# Mutations in a minibinder against an Aphanomyces euteiches C2 domain-containing protein

Target sequence: MHPGFPCSIRVTAVRAVQLDNVQKIGRQTPVCVVRVGHESHKSKPHLRGGLEPKWNATMEFHKVAAPSAFVEVEVRNVIIPQSLGKAKFTLSDVLNKTPATEGWFPLYRKKHTAGYVLLRLERIGLADVCPPTMTDDRVSFTIDSTPQEDCEYEQYFV

Starting binder, 87 residues: MSERPDPEALFLQLDEEGRYSLRAERPEGSDTWTLELRDRSADPDPPRVLLRIGPITPDQLADDERFRGLPGAAELPDIIAAMRALR

The predicted pose of the binder on its target:
């Protein structure tokens, strides 16, 4: 019996550093993929992120059954599909009795260190799943007839 | 979420079965780390601590022999490089 399980966890793939360079010409475009149990999520790729991509991508995994569950992380290059490294660890190594932790995890390619990824892992309560807002958060305007102001914004391609 | 400050921790899984792991923690603003080698044989909770070292700098760890013969010894040069790189 594992107190506090099943639970939901939130994994934030913040950034990576010192990645191997698998693309001899041009800057590589890393994406971070995280799997816990049967759930898998990925960040948006960091176009031309090179050796130090930043994603700040938050991913939620639900009904995590036990602290022995593995968290598997892979950073991949998108333009030329190739692994930039993998990490694997048990949840209990990072969240045993603490609600949140943040730290660096080495990425490996064929047992060689291929960089480091910064992850934040948070245990979130089953009854208190914070709803993220993925919708546009800035479309508002006054009732005034002021002509529309430009919004530079953000359409989503990836 | 805003960008977050640099963390004080480095986490390594030393084997594919998840038996051995290393946690290295650095207090904010410190040049020293505390390392904890953990063993989860028979899946204990909490894990058994095989070795705890610190506070220690990466240079001091490079001359330290306490990992000799333990899981993580072969990875120690990479761990030290990480500690230096993640300042």
């Amino acid at each position: 019996m594992h107190p506090g399980f099943p639970c939901s966890i939130r994994v934030t793939a913040v950034r990576a550093v010192q990645l191997d360079n698998v693309q001899k010409i041009g800057r590589q475009t890393p994406v971070c993929v995280v799997r816990v149990g049967h759930e898998s999520h990925k960040s948006k790729p960091h176009l031309r992120g090179g050796l130090e991509p930043k994603w700040n991508a938050t991913m939620e995994f639900h009904k995590v059954a036990a602290p022995s569950a593995f968290v598997e992380v892979e950073v991949r290059n998108v333009i030329i599909p190739q692994s930039l490294g993998k990490a694997k660890f048990t949840l209990s190594d990072v969240l045993n009795k603490t609600p949140a932790t943040e730290g660096w995890f080495p990425l490996y390619r064929k047992k060689h260190t291929a960089g480091y990824v910064l992850l934040r892992l948070e245990r979130i309560g089953l009854a208190d799943v914070c709803p993220p807002t993925m919708t546009d958060d800035r479309v508002s305007f006054t009732i005034d007839s002021t002509p529309q102001e430009d919004c530079e914004y953000e359409q989503y391609f990836v | 979420m805003s960008e977050r400050p640099d963390p004080e921790a480095l986490f390594l899984q030393l084997d594919e079965e998840g038996r051995y792991s290393l946690r290295a923690e650095r207090p904010e603003g410190s040049d020293t780390w505390t390392l904890e080698l953990r063993d989860r044989s028979a899946d204990p909770d909490p894990p058994r601590v095989l070795l705890r070292i610190g506070p220690i700098t990466p240079d001091q760890l490079a001359d330290d022999e306490r990992f000799r013969g333990l899981p993580g010894a072969a990875e120690l040069p990479d761990i030290i490089a990480a500690m230096r790189a993640l300042r």

The binder's first strand paired with the target's backbone at W104, among the hydrophobic target residues V94, F105, P106 and Y116. Its second helix lay against target W104 and Y116, while polar side chains reached target S92 and D93. All structures and outcomes described here were computed, and none was measured. The starting design served as the first running best.

## D6N

Binder D6, in a loop, formed a salt bridge with target R15. Compared with the running best, D6N was predicted to preserve affinity, and it was not kept. N6 made no steady contact and the binder shifted, suggesting that the salt bridge was dispensable.

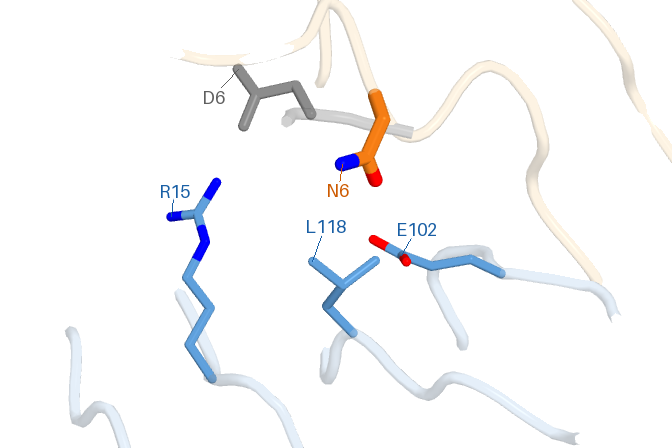
D6N near target R15, E102 and L118, with the old side chain gray, the new one orange and target residues blue. These views use one predicted model apiece and draw its polar contacts as dashes; a bond that most other predictions lack is treated as absent in the text.

## L10F, D45R and L86A

In the binder, first-strand L10 packed on target W104 and Y116, loop residue D45 hydrogen-bonded to target N96, and second-helix L86 packed on target W104. The variant was likely a far poorer binder than the running best and was discarded. It could not be placed reliably on the target. Altered packing around target W104 or the charge reversal could have been responsible.

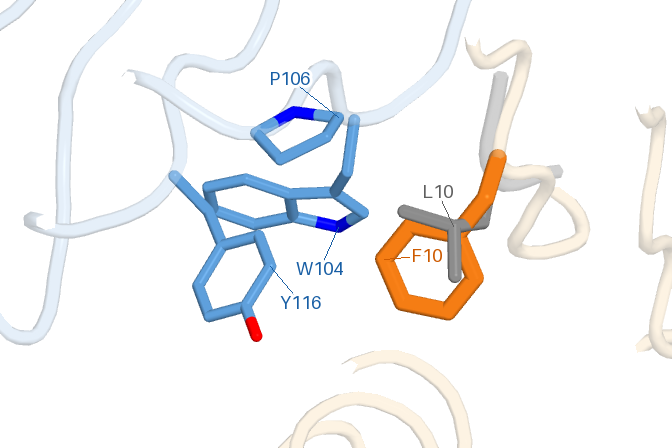
L10F beside target W104, P106 and Y116.

## F11W, D45N and L86I

Binder F11 packed on target V94, G103 and F105 and shared backbone hydrogen bonding with target W104. Binder D45 and L86 contacted target N96 and W104, respectively. Under these mutations, predicted affinity moved sharply downward, and they were dropped. No dependable binding geometry emerged. Tryptophan may have been too bulky for the phenylalanine's site, although it was not tested alone.

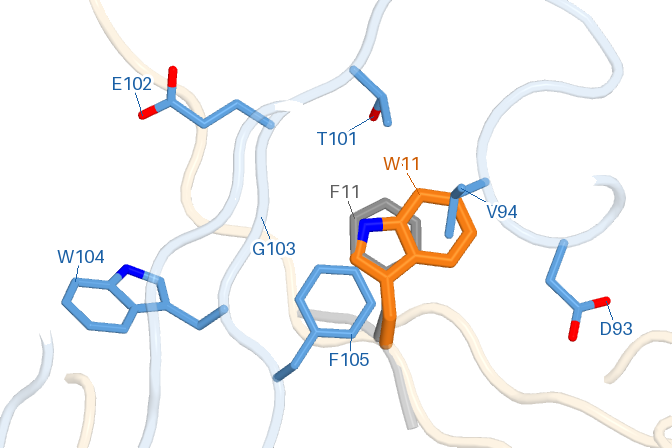
F11W among target V94, G103, W104 and F105.

## D6E, L10M and R38K

Binder D6 paired with target R15, binder L10 lay on target W104 and Y116, and R38, in the binder's third strand, grazed target D93. This combination tended to worsen modelled binding greatly and was set aside. The binder's position became uncertain. Each mutation preserved charge or hydrophobicity, so side-chain shape may have mattered.

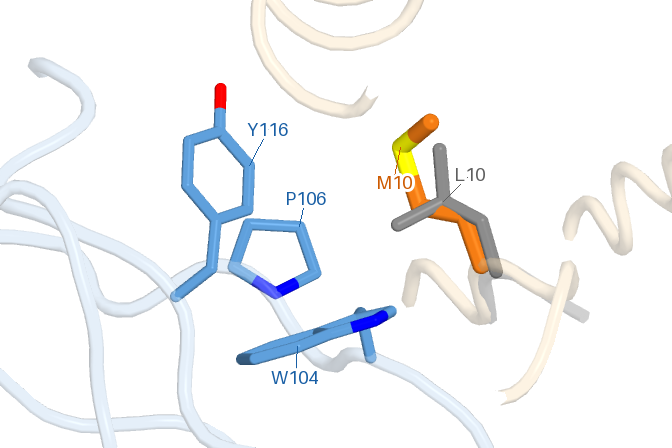
L10M near target W104, P106 and Y116.

## L12M

L12, in the binder's first strand, packed on target P106. The binder bearing L12M was predicted to engage the target far more tightly and became the running best. M12 still packed on target P106, but the binder shifted and its A85 gained packing on target Y116. The flexible, unbranched methionine may have let the strand and helix settle together more closely against the target.

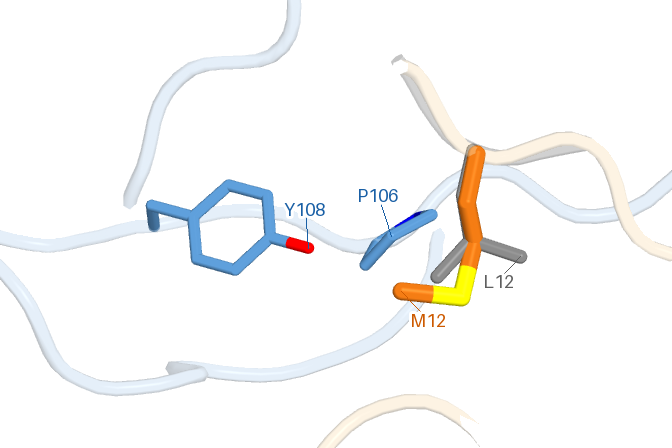
L12M beside target P106 and Y108.

## R40D, I79L and A82L

Binder loop residue R40 hydrogen-bonded to target S92, formed a salt bridge with target D93 and packed on both. In the binder's second helix, I79 had no steady contact and A82 packed on target Y116. The mutations were predicted to reduce affinity greatly and were not retained. No credible complex was modelled. Aspartate could have repelled target D93, and leucine could have crowded target Y116.

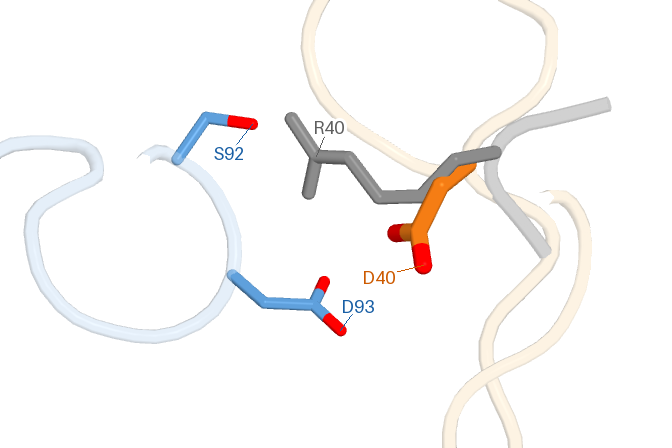
R40D near target S92 and D93.

## L10Q, R23K and R38T

Binder L10 now packed on target W104, second-strand R23 brushed target T101, and R38 hydrogen-bonded to the backbone of target D93. The variant was likely a much poorer binder than the running best, which stood. Its placement was unresolved. Glutamine would put a polar group against an aromatic surface, and threonine probably lacked the reach of R38, but neither effect was isolated.

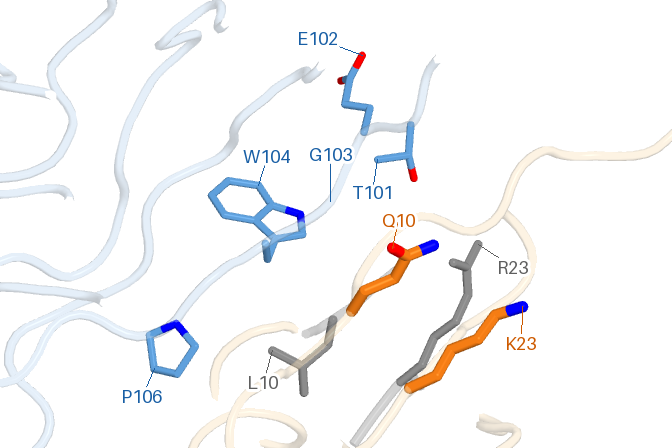
L10Q and R23K near target T101, E102, W104 and P106.

## A9L and E75Y

A9, in the binder's first strand, hydrogen-bonded backbone to backbone with target W104, while second-helix E75 had no steady contact. Under these mutations, computed affinity moved upward, and the variant became the running best. L9 kept the backbone pairing, and Y75 made no steady contact. Binder E8 gained a hydrogen bond to target W104, and binder F11 gained packing on target T101. The strand may have been better seated, but neither mutation could be credited individually.

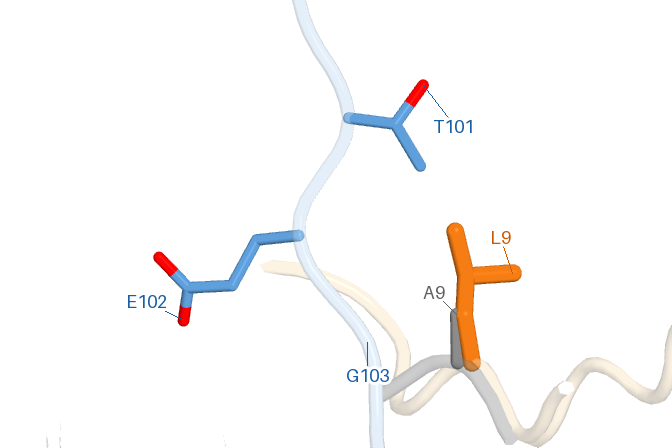
A9L beside target T101, E102 and G103.

## P46R

Binder loop residue P46 lay in marginal contact with target N96. P46R tended to leave predicted binding alone, and the running best was unchanged. R46 found no steady partner. As the binder shifted, its P44 gained a backbone hydrogen bond to target S92 and its D45 packed on target P67, apparently without net benefit.

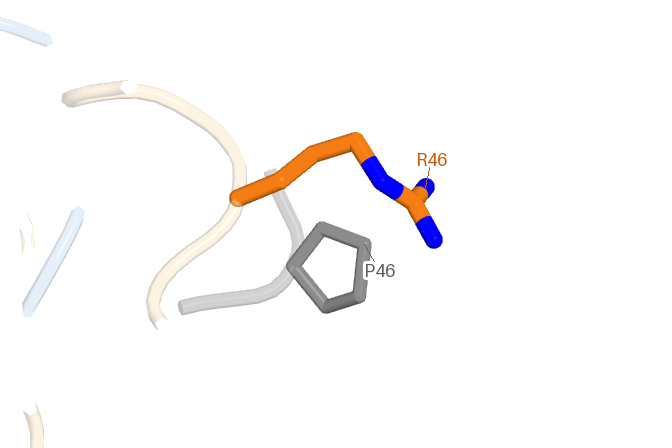
P46R, with no target residue close enough to be drawn.

## A82R

Binder A82 rested its methyl group against target Y116. The binder bearing A82R was expected to engage the target far less tightly and was discarded. It adopted no reliable position. The long, charged side chain probably could not fit where the helix met the tyrosine.

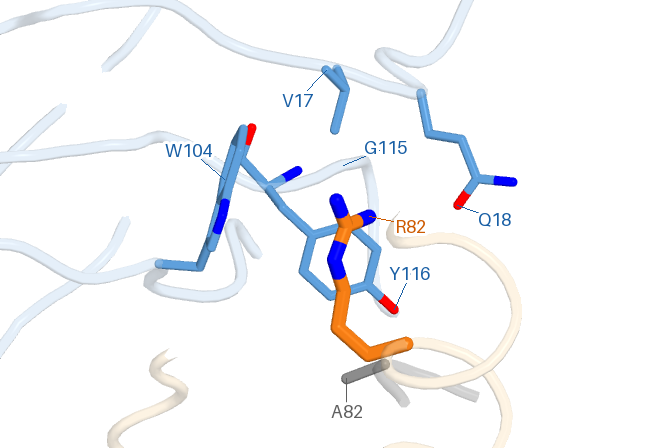
A82R near target Q18, W104 and Y116.

## E8W and S21K

Binder E8, in the first strand, hydrogen-bonded to target W104, and second-strand S21 lightly touched target D93. The pair was predicted to reduce affinity and was not kept. W8 packed on target W104 in place of the hydrogen bond, and K21 packed on target D93 and formed a salt bridge with it. However, binder F11 lost its packing on target T101, and binder Q13 lost a hydrogen bond to target D93. The new contacts may have cost more than they contributed.

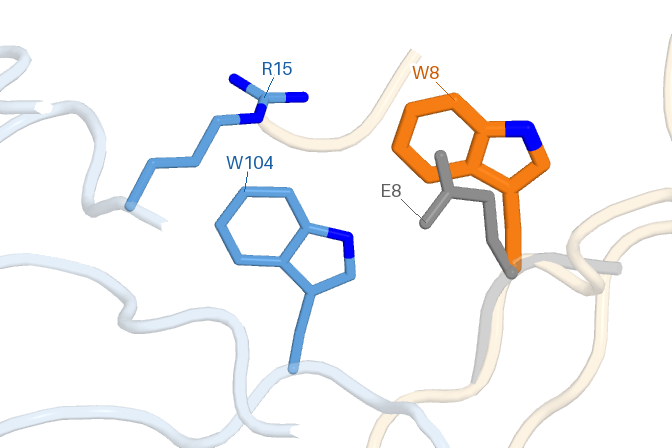
E8W beside target R15 and W104.

## L10R and A82S

Binder L10 and A82 packed on target W104 and Y116, respectively. The variant was likely a far poorer binder than the running best and was dropped. No trustworthy arrangement was found. Both mutations made nonpolar contacts polar, which may have suited these aromatic surfaces poorly.

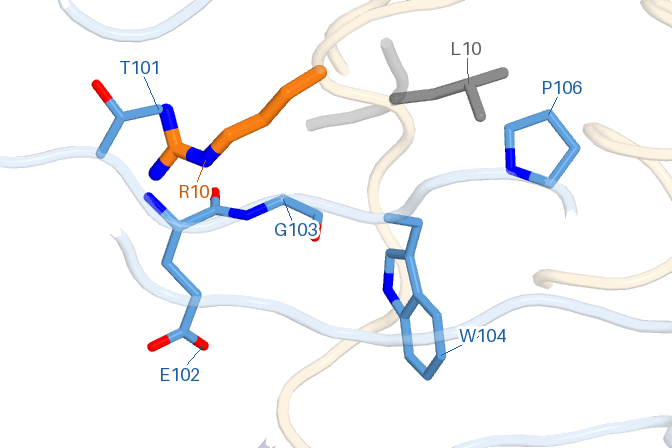
L10R near target G103, W104 and P106.

## F11L and Q13R

Binder F11 packed on target V94, T101, G103 and F105 and paired with the backbone of target W104. Nearby, binder Q13 packed on target F89 and hydrogen-bonded to target D93. Under these mutations, modelled affinity fell steeply, and the running best stood. The binding geometry was left undefined. Leucine may have underfilled the phenylalanine's site, or arginine may have been repelled by target K88.

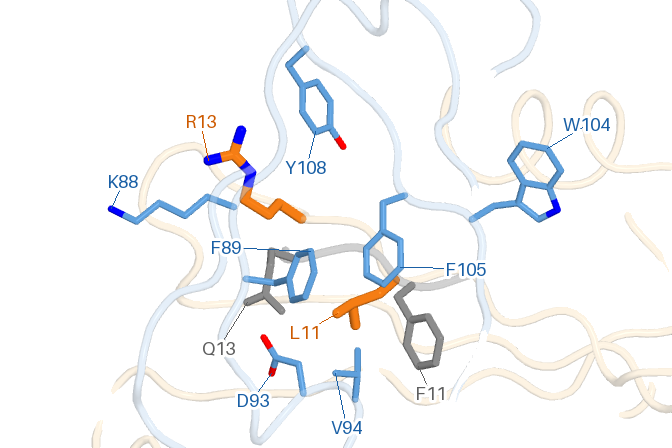
F11L and Q13R among target K88, F89, D93, V94 and F105.

## A82V

Binder A82, in the second helix, packed on target Y116. A82V tended to worsen predicted binding greatly and was not carried forward. V82 still touched target Y116, but the binder shifted and its L86 lost contact with that tyrosine. Together with A82R, this suggested that the position had little room beyond a methyl group.

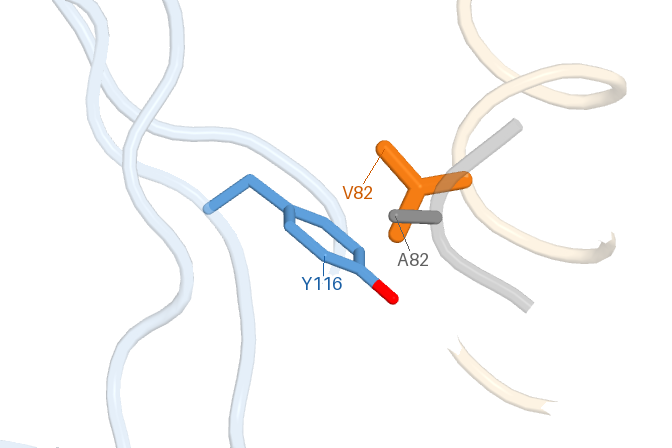
A82V against target Y116.

## G18V, R40H and P46R

Among these binder loop residues, G18 had no steady contact, R40 hydrogen-bonded to target S92, and P46 skimmed target N96. The binder bearing all three mutations was predicted to engage the target more tightly and became the running best. V18 packed on target F70 and K88, H40 packed on target T90 and hydrogen-bonded to target D93, and R46 packed on target T135 and D136.

In the shifted complex, binder L10 gained target P106, binder F11 traded target T101 for D93, and binder Q13 moved its hydrogen bond from target D93 to the backbone of target K88. Binder L86 lost target Y116. Broader loop contact may explain the gain. Because P46R alone had been neutral, the improvement probably required at least one of the other mutations.

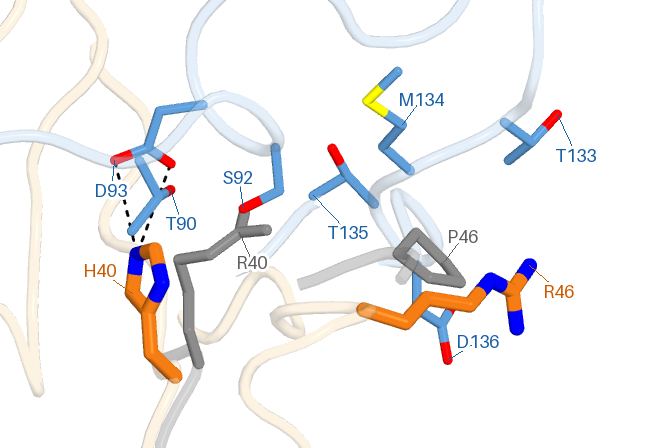
R40H and P46R near target T90, S92, D93, T135 and D136.

## The resulting design

The overall best carried A9L, L12M, G18V, R40H, P46R and E75Y: MSERPDPELLFMQLDEEVRYSLRAERPEGSDTWTLELRDHSADPDRPRVLLRIGPITPDQLADDERFRGLPGAAYLPDIIAAMRALR

It was predicted to bind far better than the starting design, with a confidently modelled interface. Binder P47 and V49 paired with the backbone of target D136, binder Y75 packed on target Y108, and binder E16 formed a salt bridge with target K111.

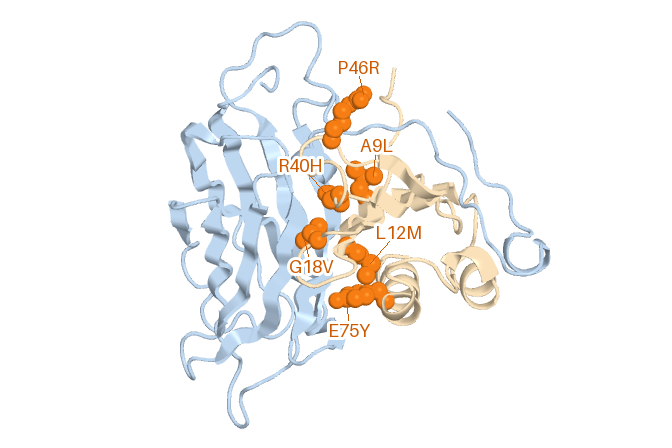
The whole final complex, with the target pale blue, the binder pale orange and side chains that differ from the start as orange spheres.

## What the target wants from a binder

The predictions favored a strand paired with target W104 through binder positions 9 and 11, with methionine at 12 against target P106. They also favored retaining binder L10 on target W104 and F11 on target V94 and F105, although these were replaced only alongside other mutations. Binder position 82 needed alanine's small, nonpolar side chain against target Y116.

Around target D93, the favored binder offered hydrogen-bond donors at S21, R38 and H40. Hydrophobic V18 and the long R46 extended the interface, with support only in combination with H40.

The predictions argued most clearly against bulk at binder position 82 and, less conclusively, against polar residues at 10, resizing F11 or placing an acid beside target D93. They gave little reason to pursue salt bridges at the expense of close packing.